Side-chain changes in a nanobody directed at a bacterial cupin protein

The target was a bacterial cupin domain-containing protein. Its site lay mainly on β-strands, a patch of aromatic and aliphatic side chains with polar residues alongside.

Target sequence: MGSSLERIISTGQTTPAGEWYDQDTDEWVILLQGEAEISYADGSTIKLGKGDYVFIPAHQKHRIEYTTSEPACLWLAVHVNKGNPERN

Starting nanobody (VHH): QVKLEESGGGLVQAGGSLRLSCAASGRTSSLLLVGWFRQTPGKERELVAAINLDRGSTHYADSVKGRFTISRDNAKSTVYLQMNSLKPEDTAVYYCAAVDVEEVELYWGPGTQVTVSS

The two are predicted to dock like this:
């Protein structure tokens, strides 16, 4: 089954220009406080407010365009492992 | 503290419909996000649909958009997946999962088999 869950606080952090997140697990990412925007390599974007969530499949490149600092963003990230084998 | 139980699976012909239920029992007041996942032998588990229990906002995998609908009945602590226009490719074990935001826990049900024959 392999899954994990973590609580994250961010305060205006964004993904550095030209960089992308690309991880080996599927994620549910839930914003519990604050506002944020995520963009994907295909040019699409999603804005998140309190109670919004996004599911990001493994290896779907994404970046954080903004997060608020007042209020700080409180995230809940749920990592769901896919069945074996996984890629490095 | 939370138990999930899926029901409604079974055998159906292509083009048919099934409605899955995920009933939650126990301390359900802090569940926020419920999703349906599916897995076929030899393949990776994939998210099918998800719903926020407070706001009602939904998300669907591209492969099921327009055919599947997730909904909730908070009074019964139950989430549904209406599956229409079923294809043999939808054959899988379907699992529900729920996120408890106060306990910071993820709960899984035992799964229900859906088989779509051509």
């Amino acid at each position: 089954m392999g899954s994990s869950l973590e609580r994250i606080i961010s305060t205006g952090q964004t993904t550095p220009a030209g960089e992308w997140y690309d991880q080996d697990t599927d994620e549910w990412v839930i914003l519990l406080q604050g506002e944020a925007e995520i963009s994907y390599a295909d040019g699409s974007t999603i804005k998140l407010g309190k109670g919004d969530y996004v599911f990001i499949p493994a290896h779907q490149k994404h970046r954080i365009e903004y997060t608020t600092s007042e209020p700080a963003c409180l995230w809940l990230a749920v990592h769901v492992n896919k069945g074996n084998p996984e890629r490095n | 503290q939370v138990k999930l139980e899926e029901s409604g699976g079974g055998l159906v012909q292509a083009g048919g419909s099934l409605r899955l239920s995920c009933a939650a029992s126990g301390r359900t007041s802090s569940l926020l996000l419920v999703g349906w996942f599916r897995q076929t032998p030899g393949k990776e588990r994939e998210l099918v649909a998800a719903i926020n229990l407070d706001r009602g906002s939904t998300h669907y995998a591209d492969s099921v958009k327009g055919r599947f609908t997730i909904s909730r009945d908070n009074a019964k602590s139950t989430v549904y997946l209406q599956m229409n226009s079923l294809k043999p490719e939808d054959t899988a074990v379907y699992y529900c999962a729920a996120v408890d935001v106060e306990e910071v826990e993820l709960y899984w049900g035992p799964g229900t088999q859906v088989t779509v024959s051509s």

All structures and binding outcomes here were predicted, and none was measured. Numbering runs sequentially along each chain, not by an antibody scheme, and residues are the nanobody's unless marked as the target's.

At the start, Leu33, Phe37, Leu47, Ala50 and Val99 surrounded target Trp28. CDR2 ran along target Lys50 to Phe55, and CDR3 covered aliphatic residues. Each mutant was built on and compared with the template, the best design so far, and its changes were kept only where stated.

1. Gly35 to Ile, Ala50 to Glu and Leu106 to Asn were predicted to be harmful. Gly35 had grazed target Trp28, Ala50 had rested on target Trp28 and Tyr53, and Leu106 on target Val78. The mutant could not be placed reliably, perhaps because bulk, charge and polarity had entered a snug, nonpolar interface.

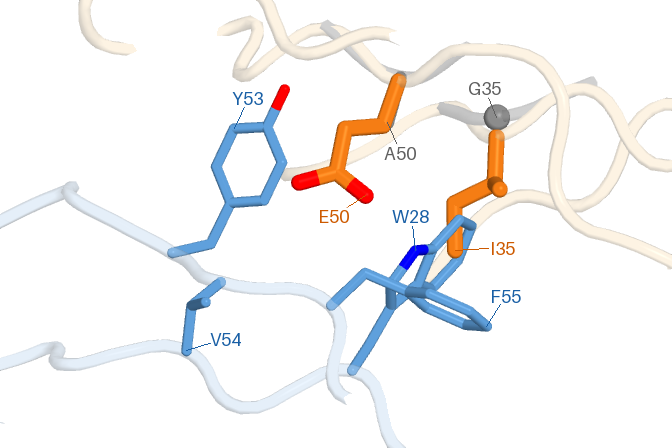
Ala50 to Glu and Gly35 to Ile laid onto the template's pose, with old side chains gray, new ones orange, and target Trp28, Tyr53, Val54 and Phe55 blue. Only one of the repeated predictions is pictured each time, with dashes for its possible hydrogen bonds; only those that persist from model to model count as bonds in the text.

2. Leu32 to Val, Gly35 to Ser and Val104 to Phe left computed binding about level. In CDR3, position 104 exchanged target Leu5 for target Arg7 and Leu76, while both CDR1 positions contributed little contact. Elsewhere, His59 gained contact with target Trp28, Phe37 lost it, and Ala50 lost its backbone hydrogen bond, so gains and losses may have cancelled.

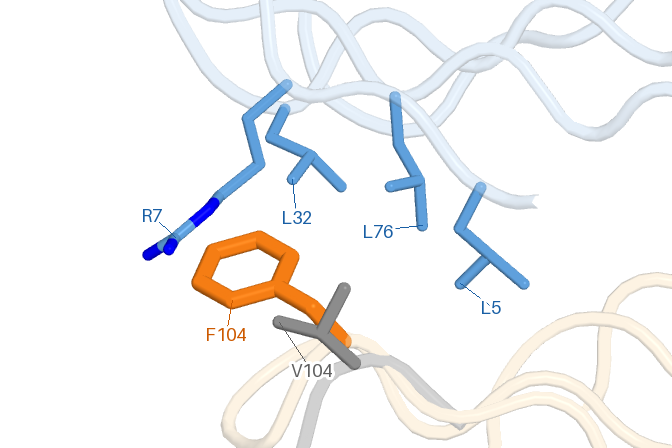
Val104 to Phe beside target Leu5, Arg7, Leu32 and Leu76.

3. With Leu33 to Pro, Arg55 to Glu and Val99 to Thr, computed binding went down. Leu33 and Val99 had covered target Trp28 and Ile30, and Arg55 had formed a salt bridge with target Asp52. No dependable complex emerged. Charge repulsion, a distorted CDR1 and lost hydrophobic surface were all plausible causes.

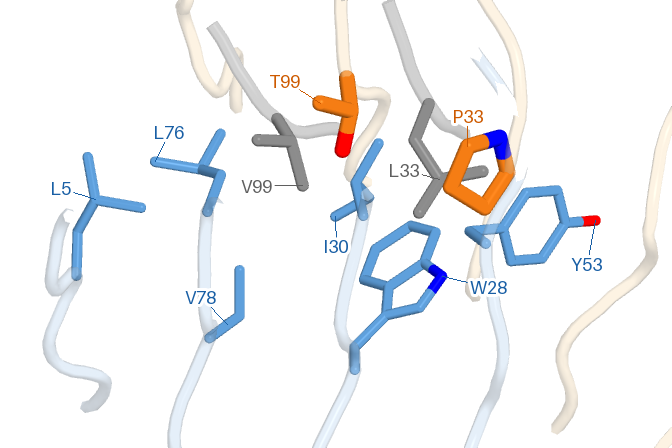
Val99 to Thr and Leu33 to Pro near target Trp28, Ile30 and Tyr53.

4. Ala50 to Ile, Ala97 to Ile and Glu102 to Leu were expected to hurt. Both alanines had bordered target Trp28, Ala97 only loosely, while Glu102 had made no lasting contact. The mutant's position was uncertain, but branched side chains may have crowded the tryptophan.

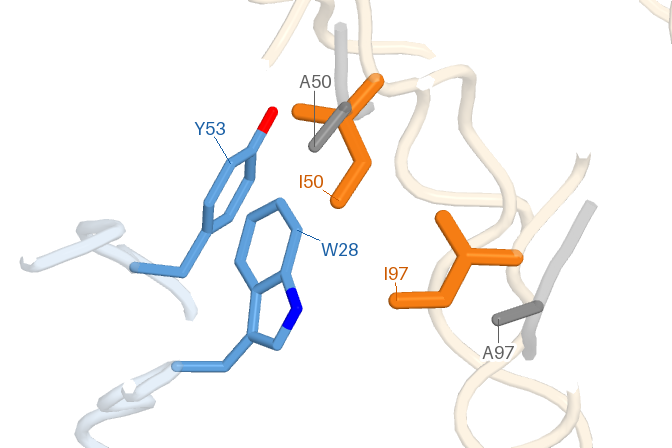
Ala50 to Ile and Ala97 to Ile beside target Trp28 and Tyr53.

5. Leu33 to Tyr and Ala50 to Leu lowered computed binding. Both original residues had lain against target Trp28 and Tyr53, and the mutant had no well-defined pose. Enlarging both may have overfilled that space in this template.

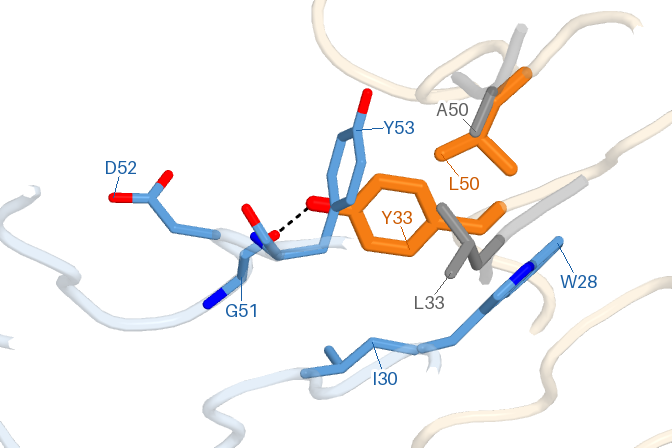
Leu33 to Tyr and Ala50 to Leu near target Trp28, Ile30 and Tyr53.

6. Ala50 to Ile, Val101 to Ile and Val104 to Trp were predicted to be harmful. In CDR3, Val101 had met target Leu32 and Val104 target Leu5. Every replacement was larger and hydrophobic, yet no clear arrangement resulted, suggesting that shape mattered more than added nonpolar surface.

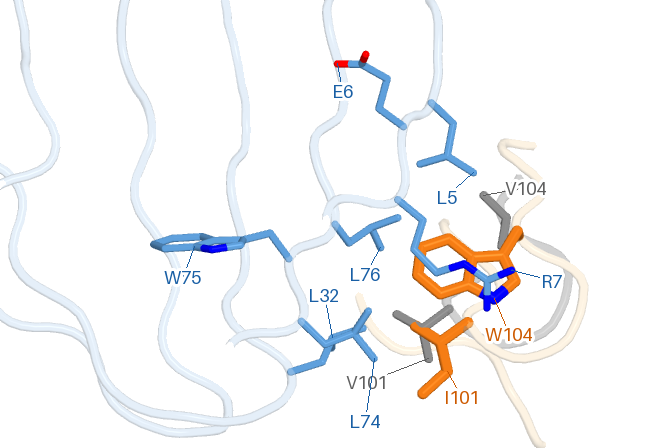
Val104 to Trp and Val101 to Ile near target Leu5, Arg7, Leu32 and Leu76.

7. Ile51 to Arg and Leu106 to Tyr were expected to hurt. Ile51 had only brushed target Tyr53, whereas Leu106 had sat against target Val78. The new contacts were unresolved. Position 51 usually faces a nanobody's core, where a charge could have unsettled CDR2.

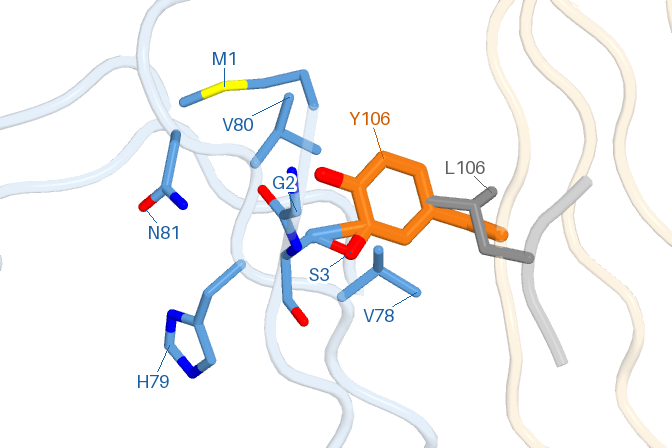
Leu106 to Tyr near target Ser3, Val78 and Val80.

8. After Leu32 to Ile and Asn52 to Asp, computed binding fell. Leu32 had been peripheral, but Asn52 had hydrogen-bonded to the backbone of target Gly51. Aspartate lacks the amide donor and may have been repelled by target Asp52, although the model was too uncertain to show this.

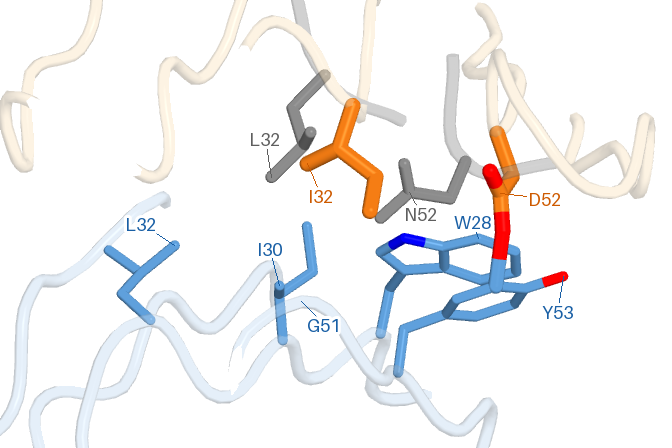
Asn52 to Asp and Leu32 to Ile near target Ile30, Gly51 and Tyr53.

9. With Asn52 to Ser and Arg55 to Lys, computed binding went up, and this mutant became the template. Ser52 stayed against target Tyr53 but gave up the hydrogen bond to target Gly51. Lys55 kept the bond to the target Lys50 backbone and the salt bridge to target Asp52, and added contact with target Gly51. Framework Arg45 left target Met1. The slimmer pair may have seated CDR2 better.

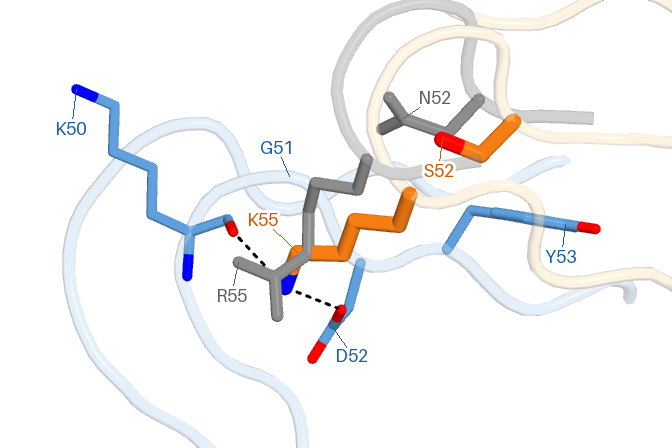
Arg55 to Lys and Asn52 to Ser beside target Lys50, Gly51, Asp52 and Tyr53.

10. Ser52 to Asn and Glu105 to Arg were predicted to be harmful. Asn52 regained its hydrogen bond to target Gly51, position 105 still only skimmed target Leu5, and framework Glu44 and Arg45 reached target Asn81. These contacts did not explain the decline.

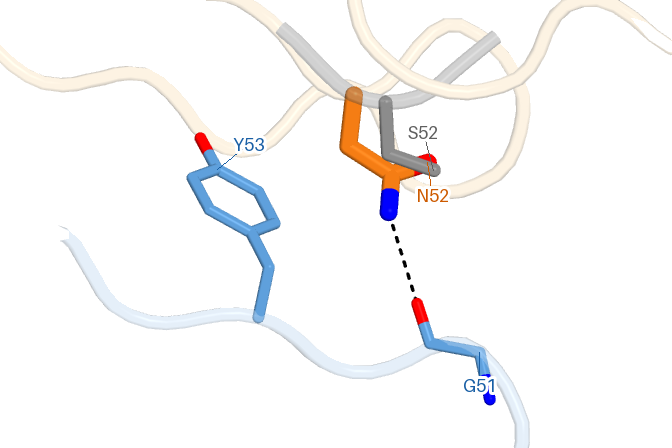
Ser52 to Asn beside target Gly51 and Tyr53.

11. Ser52 to Asn, Lys55 to Ser and Val104 to Ala sent computed binding down. Asn52 again bonded to target Gly51, but Ser55 lost all of lysine's steady contacts, including the salt bridge, and Ala104 scarcely reached target Leu5. Both side chains were probably too short.

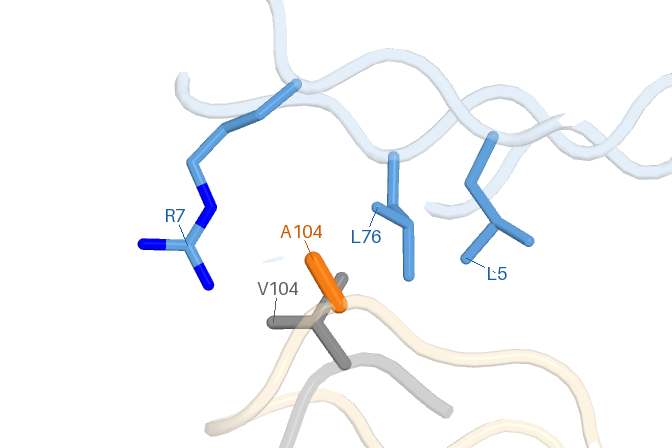
Val104 to Ala near target Leu5, Arg7 and Leu76.

12. Leu33 to Trp and Val34 to Ala were expected to hurt greatly. Leu33 had fitted among target Trp28, Ile30 and Tyr53, while Val34 had hardly met the target. No convincing complex formed. The indole may have been too large, or alanine may have weakened the support beneath CDR1.

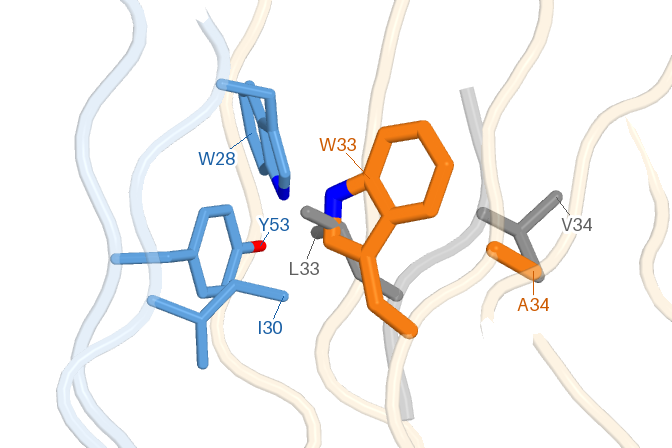
Leu33 to Trp and Val34 to Ala near target Trp28, Ile30 and Tyr53.

13. With Gly35 to Gln and Val101 to Leu, computed binding dropped sharply. Gly35 had lain near target Trp28, and Val101 against target Leu32 and Leu76. Either longer side chain could have pushed the surfaces apart, but the mutant's placement was unreliable.

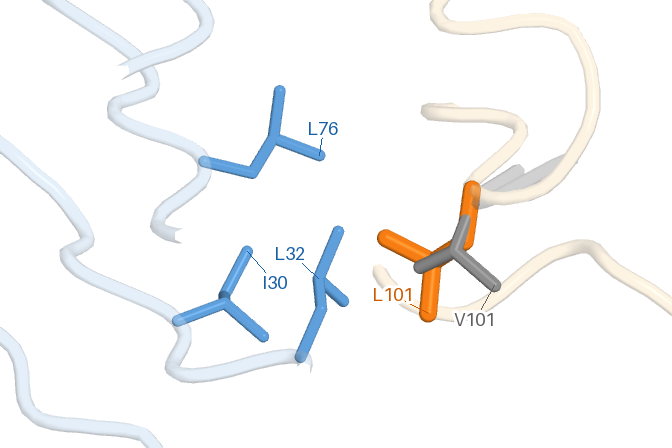
Val101 to Leu beside target Ile30, Leu32 and Leu76.

14. Leu32 to Ile, Lys55 to Asp and Val101 to Leu were predicted to be very harmful. No trustworthy pose remained. Aspartate replaced the positive partner of target Asp52 with a like charge, a likely penalty that could not be separated from the other changes.

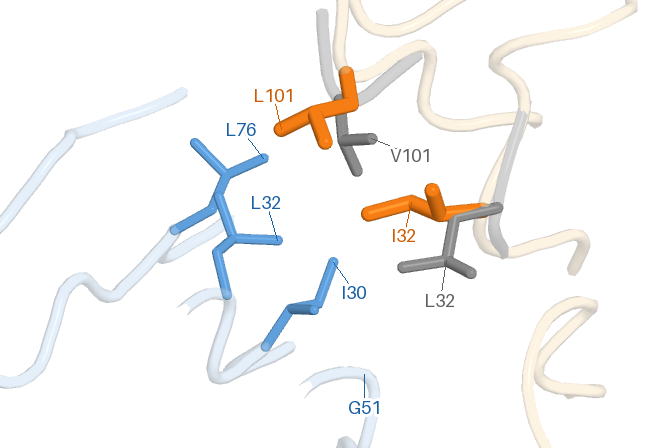
Val101 to Leu and Leu32 to Ile laid onto the template's pose, near target Ile30, Leu32 and Leu76.

15. Leu33 to Phe, Ser57 to Glu and Val101 to Leu lowered computed binding steeply. Ser57 had made a backbone hydrogen bond with target Tyr53, and the new contacts could not be assigned. Leu101 was common to this large loss and the previous two, which cast suspicion on it, though it was never tested alone.

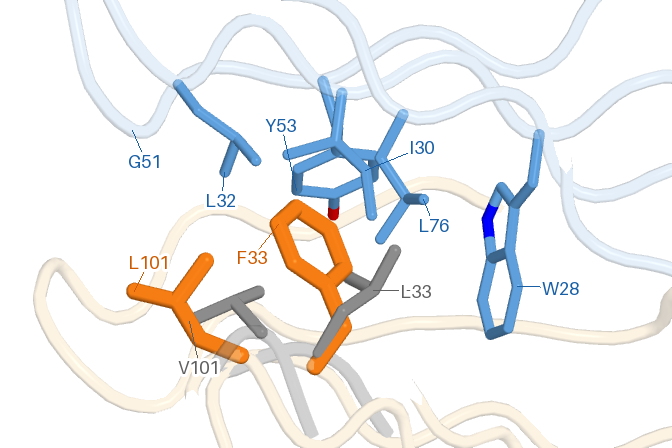
Leu33 to Phe and Val101 to Leu laid onto the template's pose, near target Trp28, Ile30, Leu32 and Tyr53.

16. Leu33 to Tyr and Val104 to Glu were expected to help greatly, and this mutant became the template. Tyr33 kept leucine's contacts with target Trp28, Ile30 and Tyr53 and also reached target Gly51, hydrogen-bonding to its backbone. Glu104 left target Leu5 for target Leu76 and Arg7, forming a salt bridge with the arginine. The pose shifted, bringing Glu44 and Arg45 to target Asn81 and giving His59 a backbone hydrogen bond with target Tyr53. Polar anchors flanking the hydrophobic patch probably contributed, but neither change was isolated.

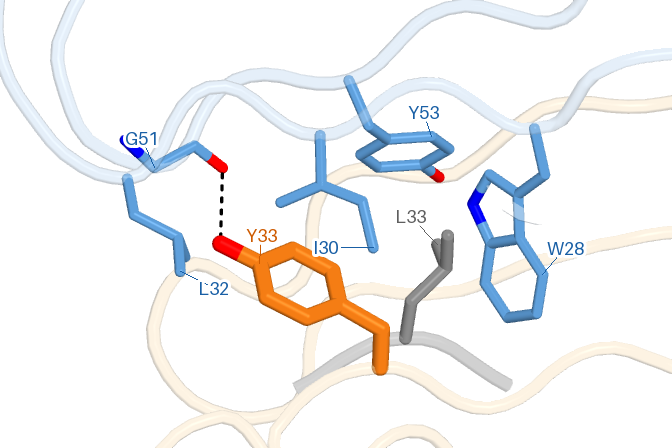
Leu33 to Tyr among target Trp28, Ile30, Gly51 and Tyr53.

17. Ala50 to Leu, Asp54 to Leu and Ser57 to Thr were predicted to be helpful, and all were kept. In this template Ala50 had contacted only target Tyr53, whereas Leu50 also reached target Trp28 and Phe55. Thr57 preserved the backbone bond with target Tyr53, and position 54, previously free, just brushed target Gly51. Tyr33 and Leu50 had been unfavorable together in mutant 5, so the other changes or the shifted pose may have made room for them.

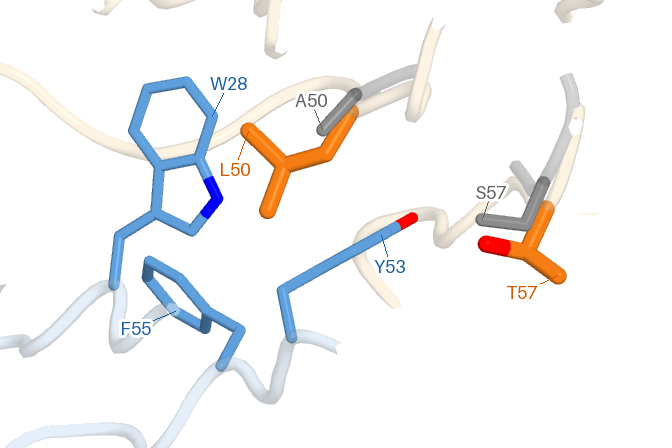
Ala50 to Leu and Ser57 to Thr beside target Trp28, Tyr53 and Phe55.

Mutant 17 was the best design overall, with a confidently modelled interface and computed binding far above the start. It carried Tyr33, Leu50, Ser52, Leu54, Lys55, Thr57 and Glu104.

Final nanobody: QVKLEESGGGLVQAGGSLRLSCAASGRTSSLLYVGWFRQTPGKERELVALISLLKGTTHYADSVKGRFTISRDNAKSTVYLQMNSLKPEDTAVYYCAAVDVEEEELYWGPGTQVTVSS

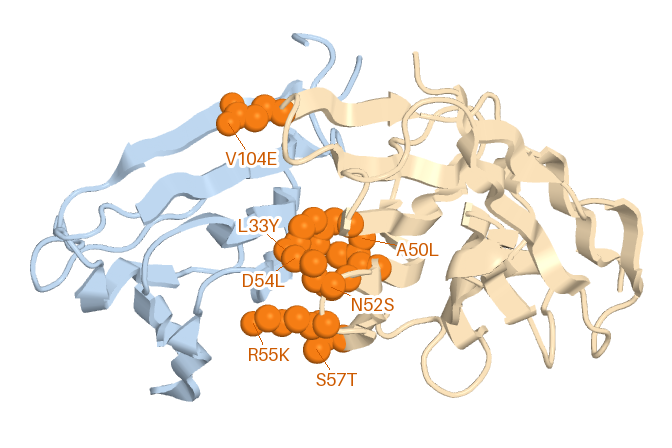
The whole final complex, with the target pale blue, the nanobody pale orange and side chains that differ from the start as orange spheres.

The predictions favored close hydrophobic cover of target Trp28, Ile30, Tyr53 and Phe55, supplied by Tyr33, Phe37, Leu47, Leu50 and Val99, with Val101 and Leu106 on the neighboring aliphatic surface. Around this they favored matched polar groups: a tyrosine hydroxyl at 33 for target Gly51, a long positive side chain at 55 for target Asp52, and an acid at 104 for target Arg7. A small Ser52 and backbone hydrogen bonds from positions 50, 57 and 59 completed the contact with target Tyr53.

They disfavored mutants carrying acids at 50, 52, 55 or 57, bulky residues at 35, proline, phenylalanine or tryptophan at 33, or replacements for Val101 and Leu106, although each came with other changes. Added bulk beside target Trp28 depended on context: Tyr33 and Leu50 were favored only in designs that also held Ser52, Lys55 and Glu104.